# Fitting a nanobody to a response regulator receiver domain

An aspartate on a β-strand, flanked by alanines, marked this site on a response regulator receiver domain-containing protein. Every structure and binding effect below came from computer prediction rather than measurement.

Target: MYYSCAIVDDEQHAIDVLLDYIEDTHFLRLADAFDNPVDALKTISAGDQIDFLFLDIDMDGMKGTELSQHLRSKARFVIYASSHLENEVRRIDSNFECYLGKPISMKRFTGTIDKLLRLNNLPMNN

Starting nanobody: QVQLVETGGGLVQAGGSLRLSCAASGSISSINNMGWFRQAPGKEREFVATIVLSGGRTYYADSVKGRFTISRDNGKNMVYLQMHSLKPEDTAIYYCAATLNYSLRSALTYDYWGQGTQVTVSS

Modelled complex:
């Protein structure tokens, strides 16, 4: 069993970090990655549901918090990947499941995923 | 504008190999990804493989992982698909595609397409 992941971040380096972490996490599978929120909205809206949606907040054209509102029915968990402090993010959007402050370490990435799965009684086995 | 031209398609027996090439010309400096899609008769176009031109990161459909390899030349204007252990279900028209945006698997986000090259795998 695998949980699907999608990444939306306008910085390719930030995408690459999360791609490496997903590849190194056996129960995760990449669904897609986008550097453009409009492309992400179009593609994810047309596709299957995503388990983990990683969103950068400040993107040209559409903020990650706006994108999250449009994609709420398509994502089980929304995780903001941001340089902003967590309390600043919660003032903007109270509906996200978790926050990953940049720079993101493998330890914080896996810890956040493990926490979400445990709190929701979801298995971590392949 | 970007033009893509595929070569290397043909007829091959099951278990055989082929190498597809895609030559890009025109305004190629802004291309972020190049990849391969395929379409069998009566089926939807499906993702095969893509390469991010900056850094060379590659992605594959599960159905071809371990059998197909995408690569590029140093000039970033040629992309190759090396296909090994070919199966009859690999029979399709193979399309080269390019995008200016970072997108991996969705045909909806690729901006430029070649005319396609036929690959036929006989049993």
């Amino acid at each position: 069993m695998y949980y699907s992941c999608a990444i939306v971040d306008d910085e390719q380096h930030a995408i690459d970090v999360l791609l490496d972490y997903i590849e190194d996490t056996h129960f995760l599978r990449l669904a897609d990655a986008f550097d453009n929120p409009v492309d992400a909205l179009k593609t994810i809206s047309a596709g299957d549901q995503i388990d983990f949606l990683f969103l950068d907040i400040d993107m040209d054209g559409m903020k990650g918090t706006e994108l999250s509102q449009h994609l709420r029915s398509k994502a089980r968990f929304v995780i903001y990947a941001s340089s902003h402090l967590e309390n600043e993010v919660r003032r903007i959007d109270s509906n996200f499941e978790c926050y990953l402050g940049k720079p993101i370490s493998m330890k914080r990435f896996t810890g956040t995923i493990d926490k979400l799965l445990r709190l929701n009684n979801l298995p971590m086995n392949n | 504008q970007v033009q893509l031209v595929e070569t290397g398609g043909g007829l091959v027996q099951a278990g055989g190999s082929l190498r597809l090439s895609c030559a890009a010309s025109g305004s190629i400096s802004s291309i972020n990804n190049m990849g391969w899609f395929r379409q069998a008769p009566g089926k939807e176009r499906e993702f095969v493989a893509t390469i991010v031109l900056s850094g060379g990161r590659t992605y594959y459909a599960d159905s071809v992982k371990g059998r197909f390899t995408i690569s590029r030349d140093n000039g970033k204007n040629m992309v190759y698909l090396q296909m090994h252990s070919l199966k009859p279900e690999d029979t399709a028209i193979y399309y080269c595609a390019a995008t200016l945006n970072y997108s991996l698997r969705s045909a909806l986000t690729y901006d430029y397409w070649g005319q396609g090259t036929q690959v036929t795998v006989s049993s």

Numbering runs sequentially along each chain, without an antibody scheme. Each step mutated the nanobody's running best and was compared with it.

## Lysine in place of Leu108

Leu108, in CDR3, only grazed the target's Lys42. Lysine here was disfavored by the calculation. No reliable pose emerged, possibly because the two lysines repelled each other.

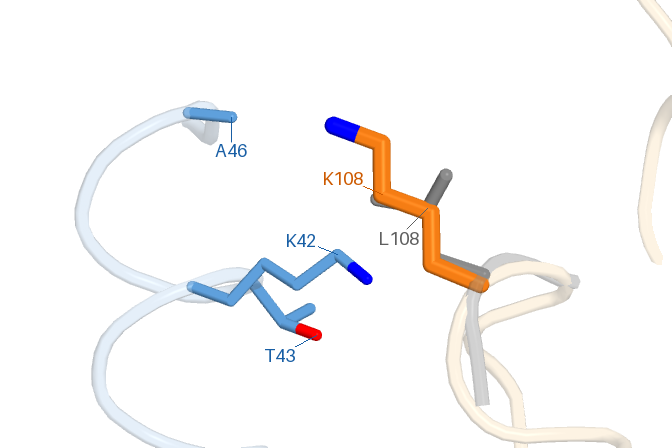
Lysine (orange) in place of Leu108 (gray), with target Lys42, Thr43 and Ala46 (blue). The close-ups each come from a single predicted structure, whose polar contacts are dashed; only those that persist from model to model count as bonds in the text.

## Glutamine in place of Arg105

Arg105, in CDR3, made a backbone hydrogen bond with target Asp32. With glutamine, predicted binding stayed about level. That bond survived and another reached the backbone of target Leu30, suggesting arginine's charge was dispensable.

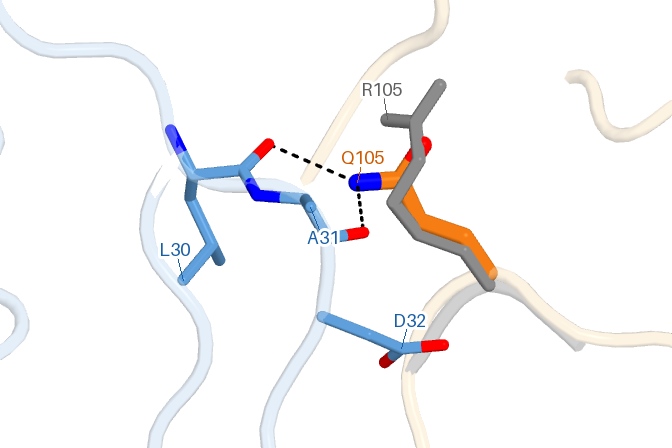
Glutamine in place of Arg105, with target Leu30, Ala31 and Asp32.

## Lysine in place of Asn32

The nanobody's Asn32, in CDR1, just brushed target Gln12. Lysine was predicted to strengthen binding and entered the running best. It formed a salt bridge with target Asp35, so a long, positive side chain probably suited this acidic loop.

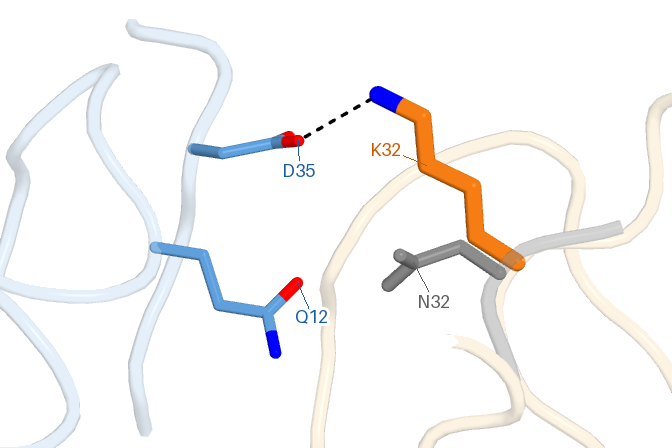
Lysine in place of Asn32, with target Gln12 and Asp35.

## Histidine in place of Leu108

Leu108 now lay at the fringe of target Thr43 and Ala46. The calculation was essentially indifferent to histidine, so leucine stayed. The ring rested against target Lys42 and Thr43 and hydrogen-bonded to the latter, but extra contacts brought no clear advantage.

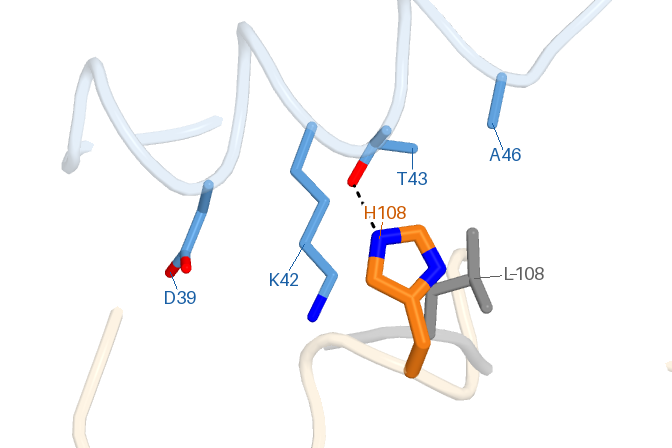
Histidine in place of Leu108, with target Asp39, Lys42, Thr43 and Ala46.

## Aspartate in place of Ser106

Ser106, in CDR3, shared a backbone hydrogen bond with target Asp32. Aspartate was expected to make a far weaker binder. The complex could not be modelled confidently, plausibly because the mutation brought two negative charges together.

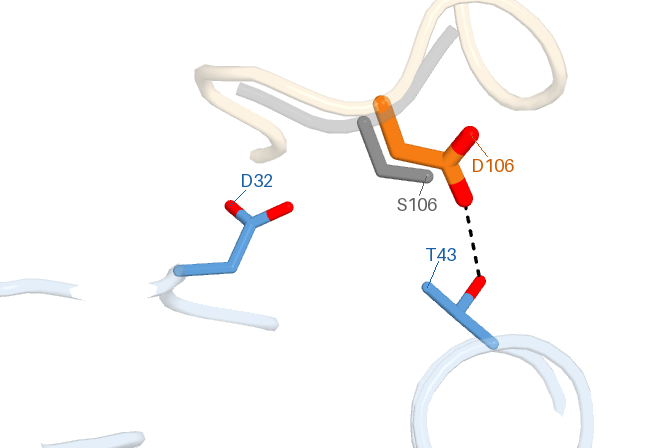
Aspartate in place of Ser106, with target Asp32 and Thr43.

## Asparagine in place of Thr109

Thr109, in CDR3, leaned on target Phe34 and Asp39. Asparagine left the modelled interaction much the same and was not kept. It retained the Asp39 contact and gave up Phe34 for a hydrogen bond to target Thr43, apparently an even trade.

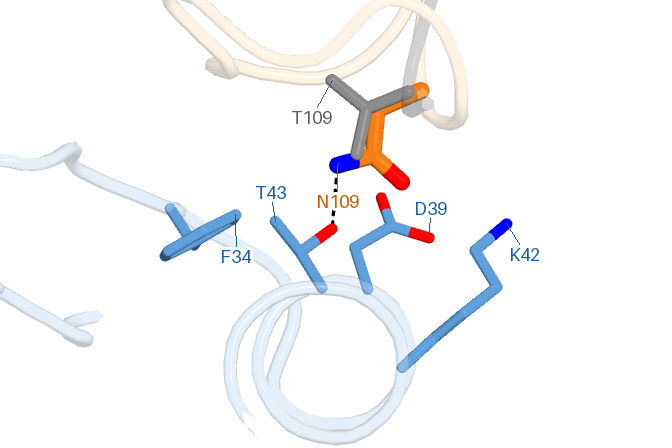
Asparagine in place of Thr109, with target Phe34, Asp39, Lys42 and Thr43.

## Proline in place of Tyr102

Tyr102, in CDR3, nestled against target Gln12, Ile15, Ala33 and Asp35, with backbone hydrogen bonding to Asp35. Proline was strongly disfavored by the calculation. No convincing pose remained. Proline lacks both an aromatic ring and a backbone NH, and either loss could have mattered.

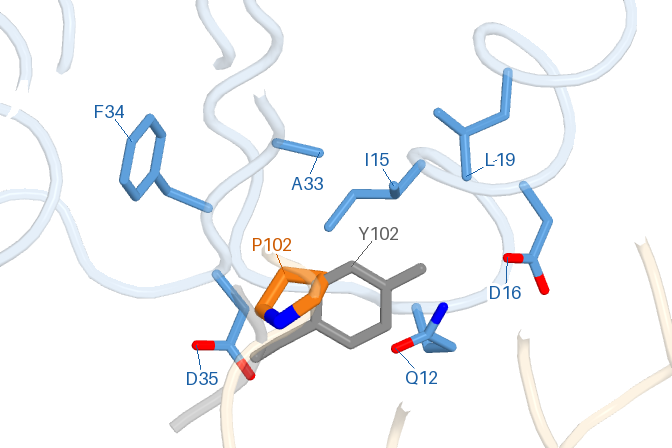
Proline in place of Tyr102, with target residues including Gln12, Ile15, Ala33 and Asp35.

## Isoleucine in place of Arg105

Arg105 now lay along target Leu30, Ala31 and Asp32, hydrogen-bonding with the latter two. With isoleucine the modelled interaction got stronger, and the mutation was carried forward. The Ala31 contacts went, but packing on Leu30 and Asp32 and the backbone bond to Asp32 remained. Since glutamine had made little difference, the gain probably reflected hydrophobic, β-branched character more than loss of charge.

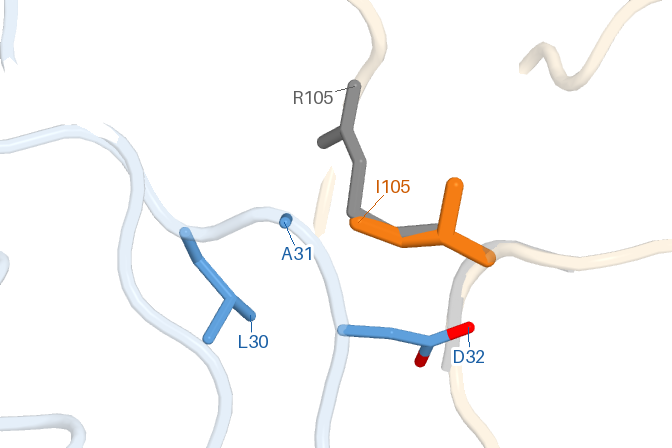
Isoleucine in place of Arg105, with target Leu30, Ala31 and Asp32.

## Arginine in place of Leu104

Leu104, in CDR3, sat against target Leu19 and Ala33 and made a backbone hydrogen bond with Asp32. Arginine was predicted to weaken binding sharply. The prediction settled on no trustworthy pose, perhaps because this nonpolar patch could not accommodate a long, charged group.

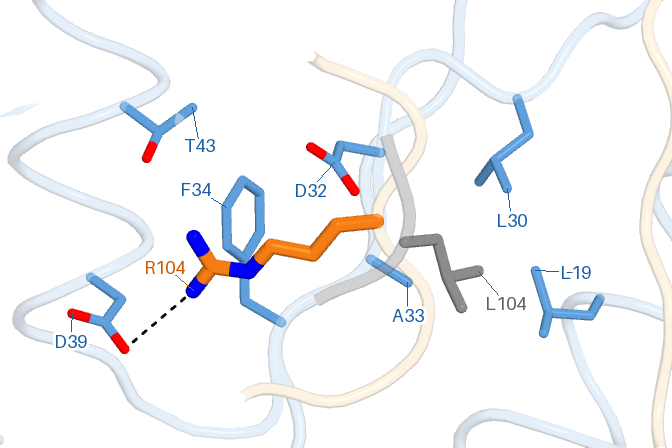
Arginine in place of Leu104, with target residues including Leu19, Asp32 and Ala33.

## Threonine in place of Ser106

Ser106 still had its backbone hydrogen bond with target Asp32. The calculation favored threonine, which joined the running best. It kept that bond, added side-chain hydrogen bonding to Asp32 and touched target Thr43, while the nanobody's Ser103 also bonded to Asp32. The extra methyl likely supplied packing and helped orient the hydroxyl.

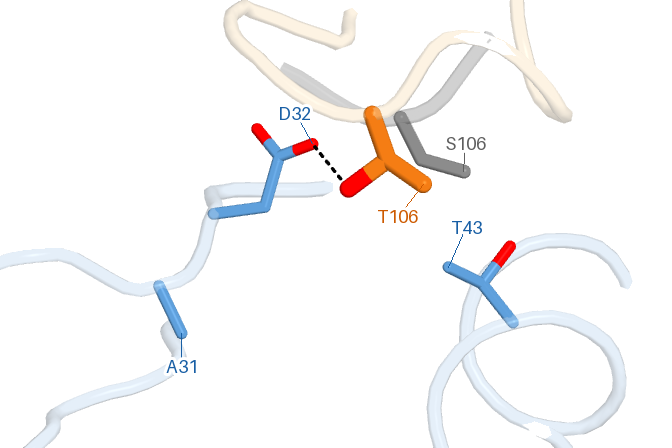
Threonine in place of Ser106, with target Ala31, Asp32 and Thr43.

## Phenylalanine in place of Tyr59

Tyr59, in CDR2, rested on target Leu30. With phenylalanine the modelled interaction got much weaker. The ring still met Leu30 and also reached target Leu19, while a few CDR3 contacts shifted or vanished. These changes did not explain why removing the hydroxyl cost so much.

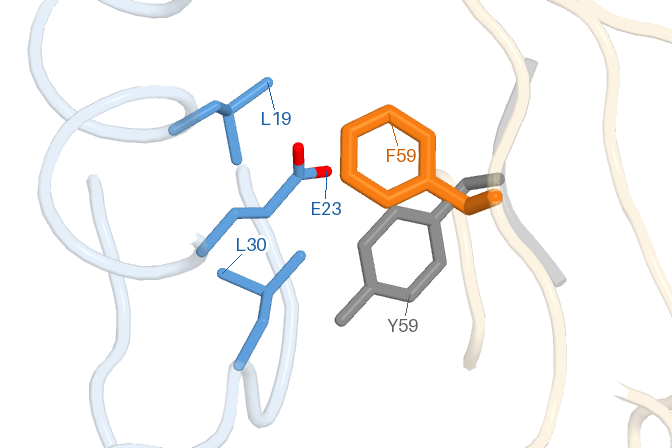
Phenylalanine in place of Tyr59, with target Leu19, Glu23 and Leu30.

## Lysine in place of Asn101

Asn101, in CDR3, touched target Asn36 and hydrogen-bonded to Asp39. Predicted binding hardly moved with lysine, so asparagine stayed. Lysine lay against Asp39 without forming a salt bridge, and gains and losses elsewhere seemed to cancel.

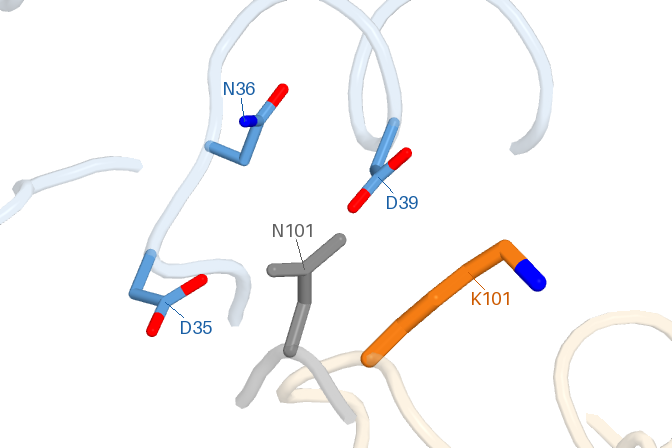
Lysine in place of Asn101, with target Asp35, Asn36 and Asp39.

## Serine in place of Leu104

In the running best, Leu104 contacted target Leu19 and kept its backbone bond with Asp32. The serine variant was expected to be a much weaker binder. Its placement was uncertain, and a small polar group probably could not replace leucine's hydrophobic contact.

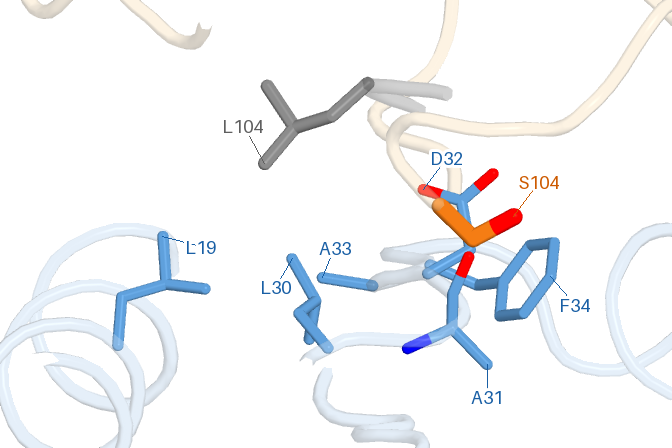
Serine in place of Leu104, overlaid on the earlier design's pose, with target residues including Leu19 and Asp32.

## Histidine in place of Leu104

The same leucine, against target Leu19 and bonded to Asp32, was next replaced with histidine. The calculation heavily disfavored it. Again no dependable pose appeared. Together with arginine and serine, this suggested that the position needed nonpolar character, which bulk alone could not supply.

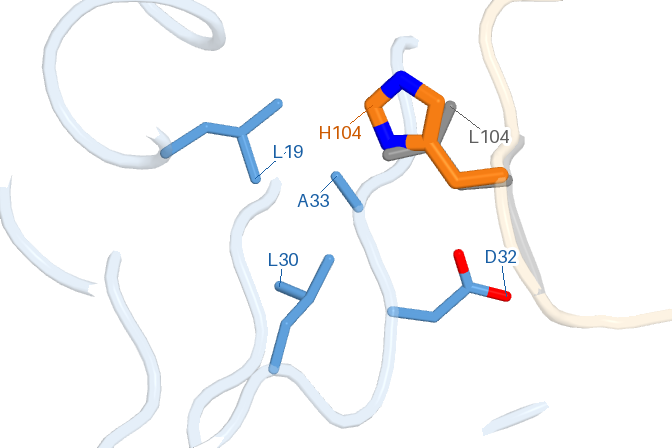
Histidine in place of Leu104, with target Leu19, Leu30, Asp32 and Ala33.

## Alanine in place of Tyr102

Tyr102 still spanned target Gln12, Ile15, Ala33 and Asp35. Alanine was predicted to weaken binding greatly. It retained packing and some backbone bonding at Asp35 but lost the other partners, and the nanobody's Arg57 lost its salt bridge to target Asp16. As alanine has a backbone NH, the missing ring was probably a problem for proline too.

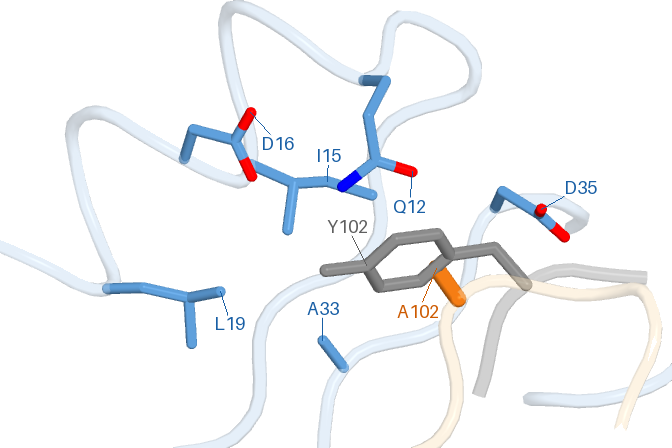
Alanine in place of Tyr102, with target residues including Gln12, Ile15, Ala33 and Asp35.

## The overall best and what the target wants

The overall best carried lysine in place of Asn32, isoleucine in place of Arg105 and threonine in place of Ser106. It was expected to be a far stronger binder than the start, with moderate confidence in the modelled interface.

Its sequence: QVQLVETGGGLVQAGGSLRLSCAASGSISSIKNMGWFRQAPGKEREFVATIVLSGGRTYYADSVKGRFTISRDNGKNMVYLQMHSLKPEDTAIYYCAATLNYSLITALTYDYWGQGTQVTVSS

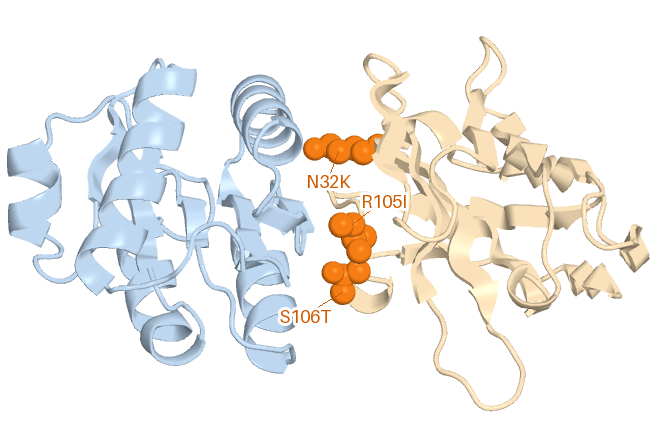
The final complex, with the target pale blue, the nanobody pale orange and the mutated side chains as orange spheres.

The predictions favored a CDR3 that hydrogen-bonded to target Asp32 and Asp35 while covering the nonpolar surface beside them. That meant tyrosine at nanobody position 102 against target Ile15 and Ala33, leucine at 104 against Leu19, isoleucine at 105 against Leu30, and threonine at 106 beside Asp32 and Thr43. Outside CDR3, they favored tyrosine at 59 and a lysine at 32 that paired with target Asp35. The nanobody's Arg57 and Asp62 also formed salt bridges, but were never varied.

Nanobody positions 101 and 109 tolerated the polar replacements tried, and 108 tolerated histidine. The predictions argued against polar or charged side chains at 104, removing the ring at 102 or the hydroxyl at 59, and placing like charges together, as with aspartate at 106 or lysine at 108.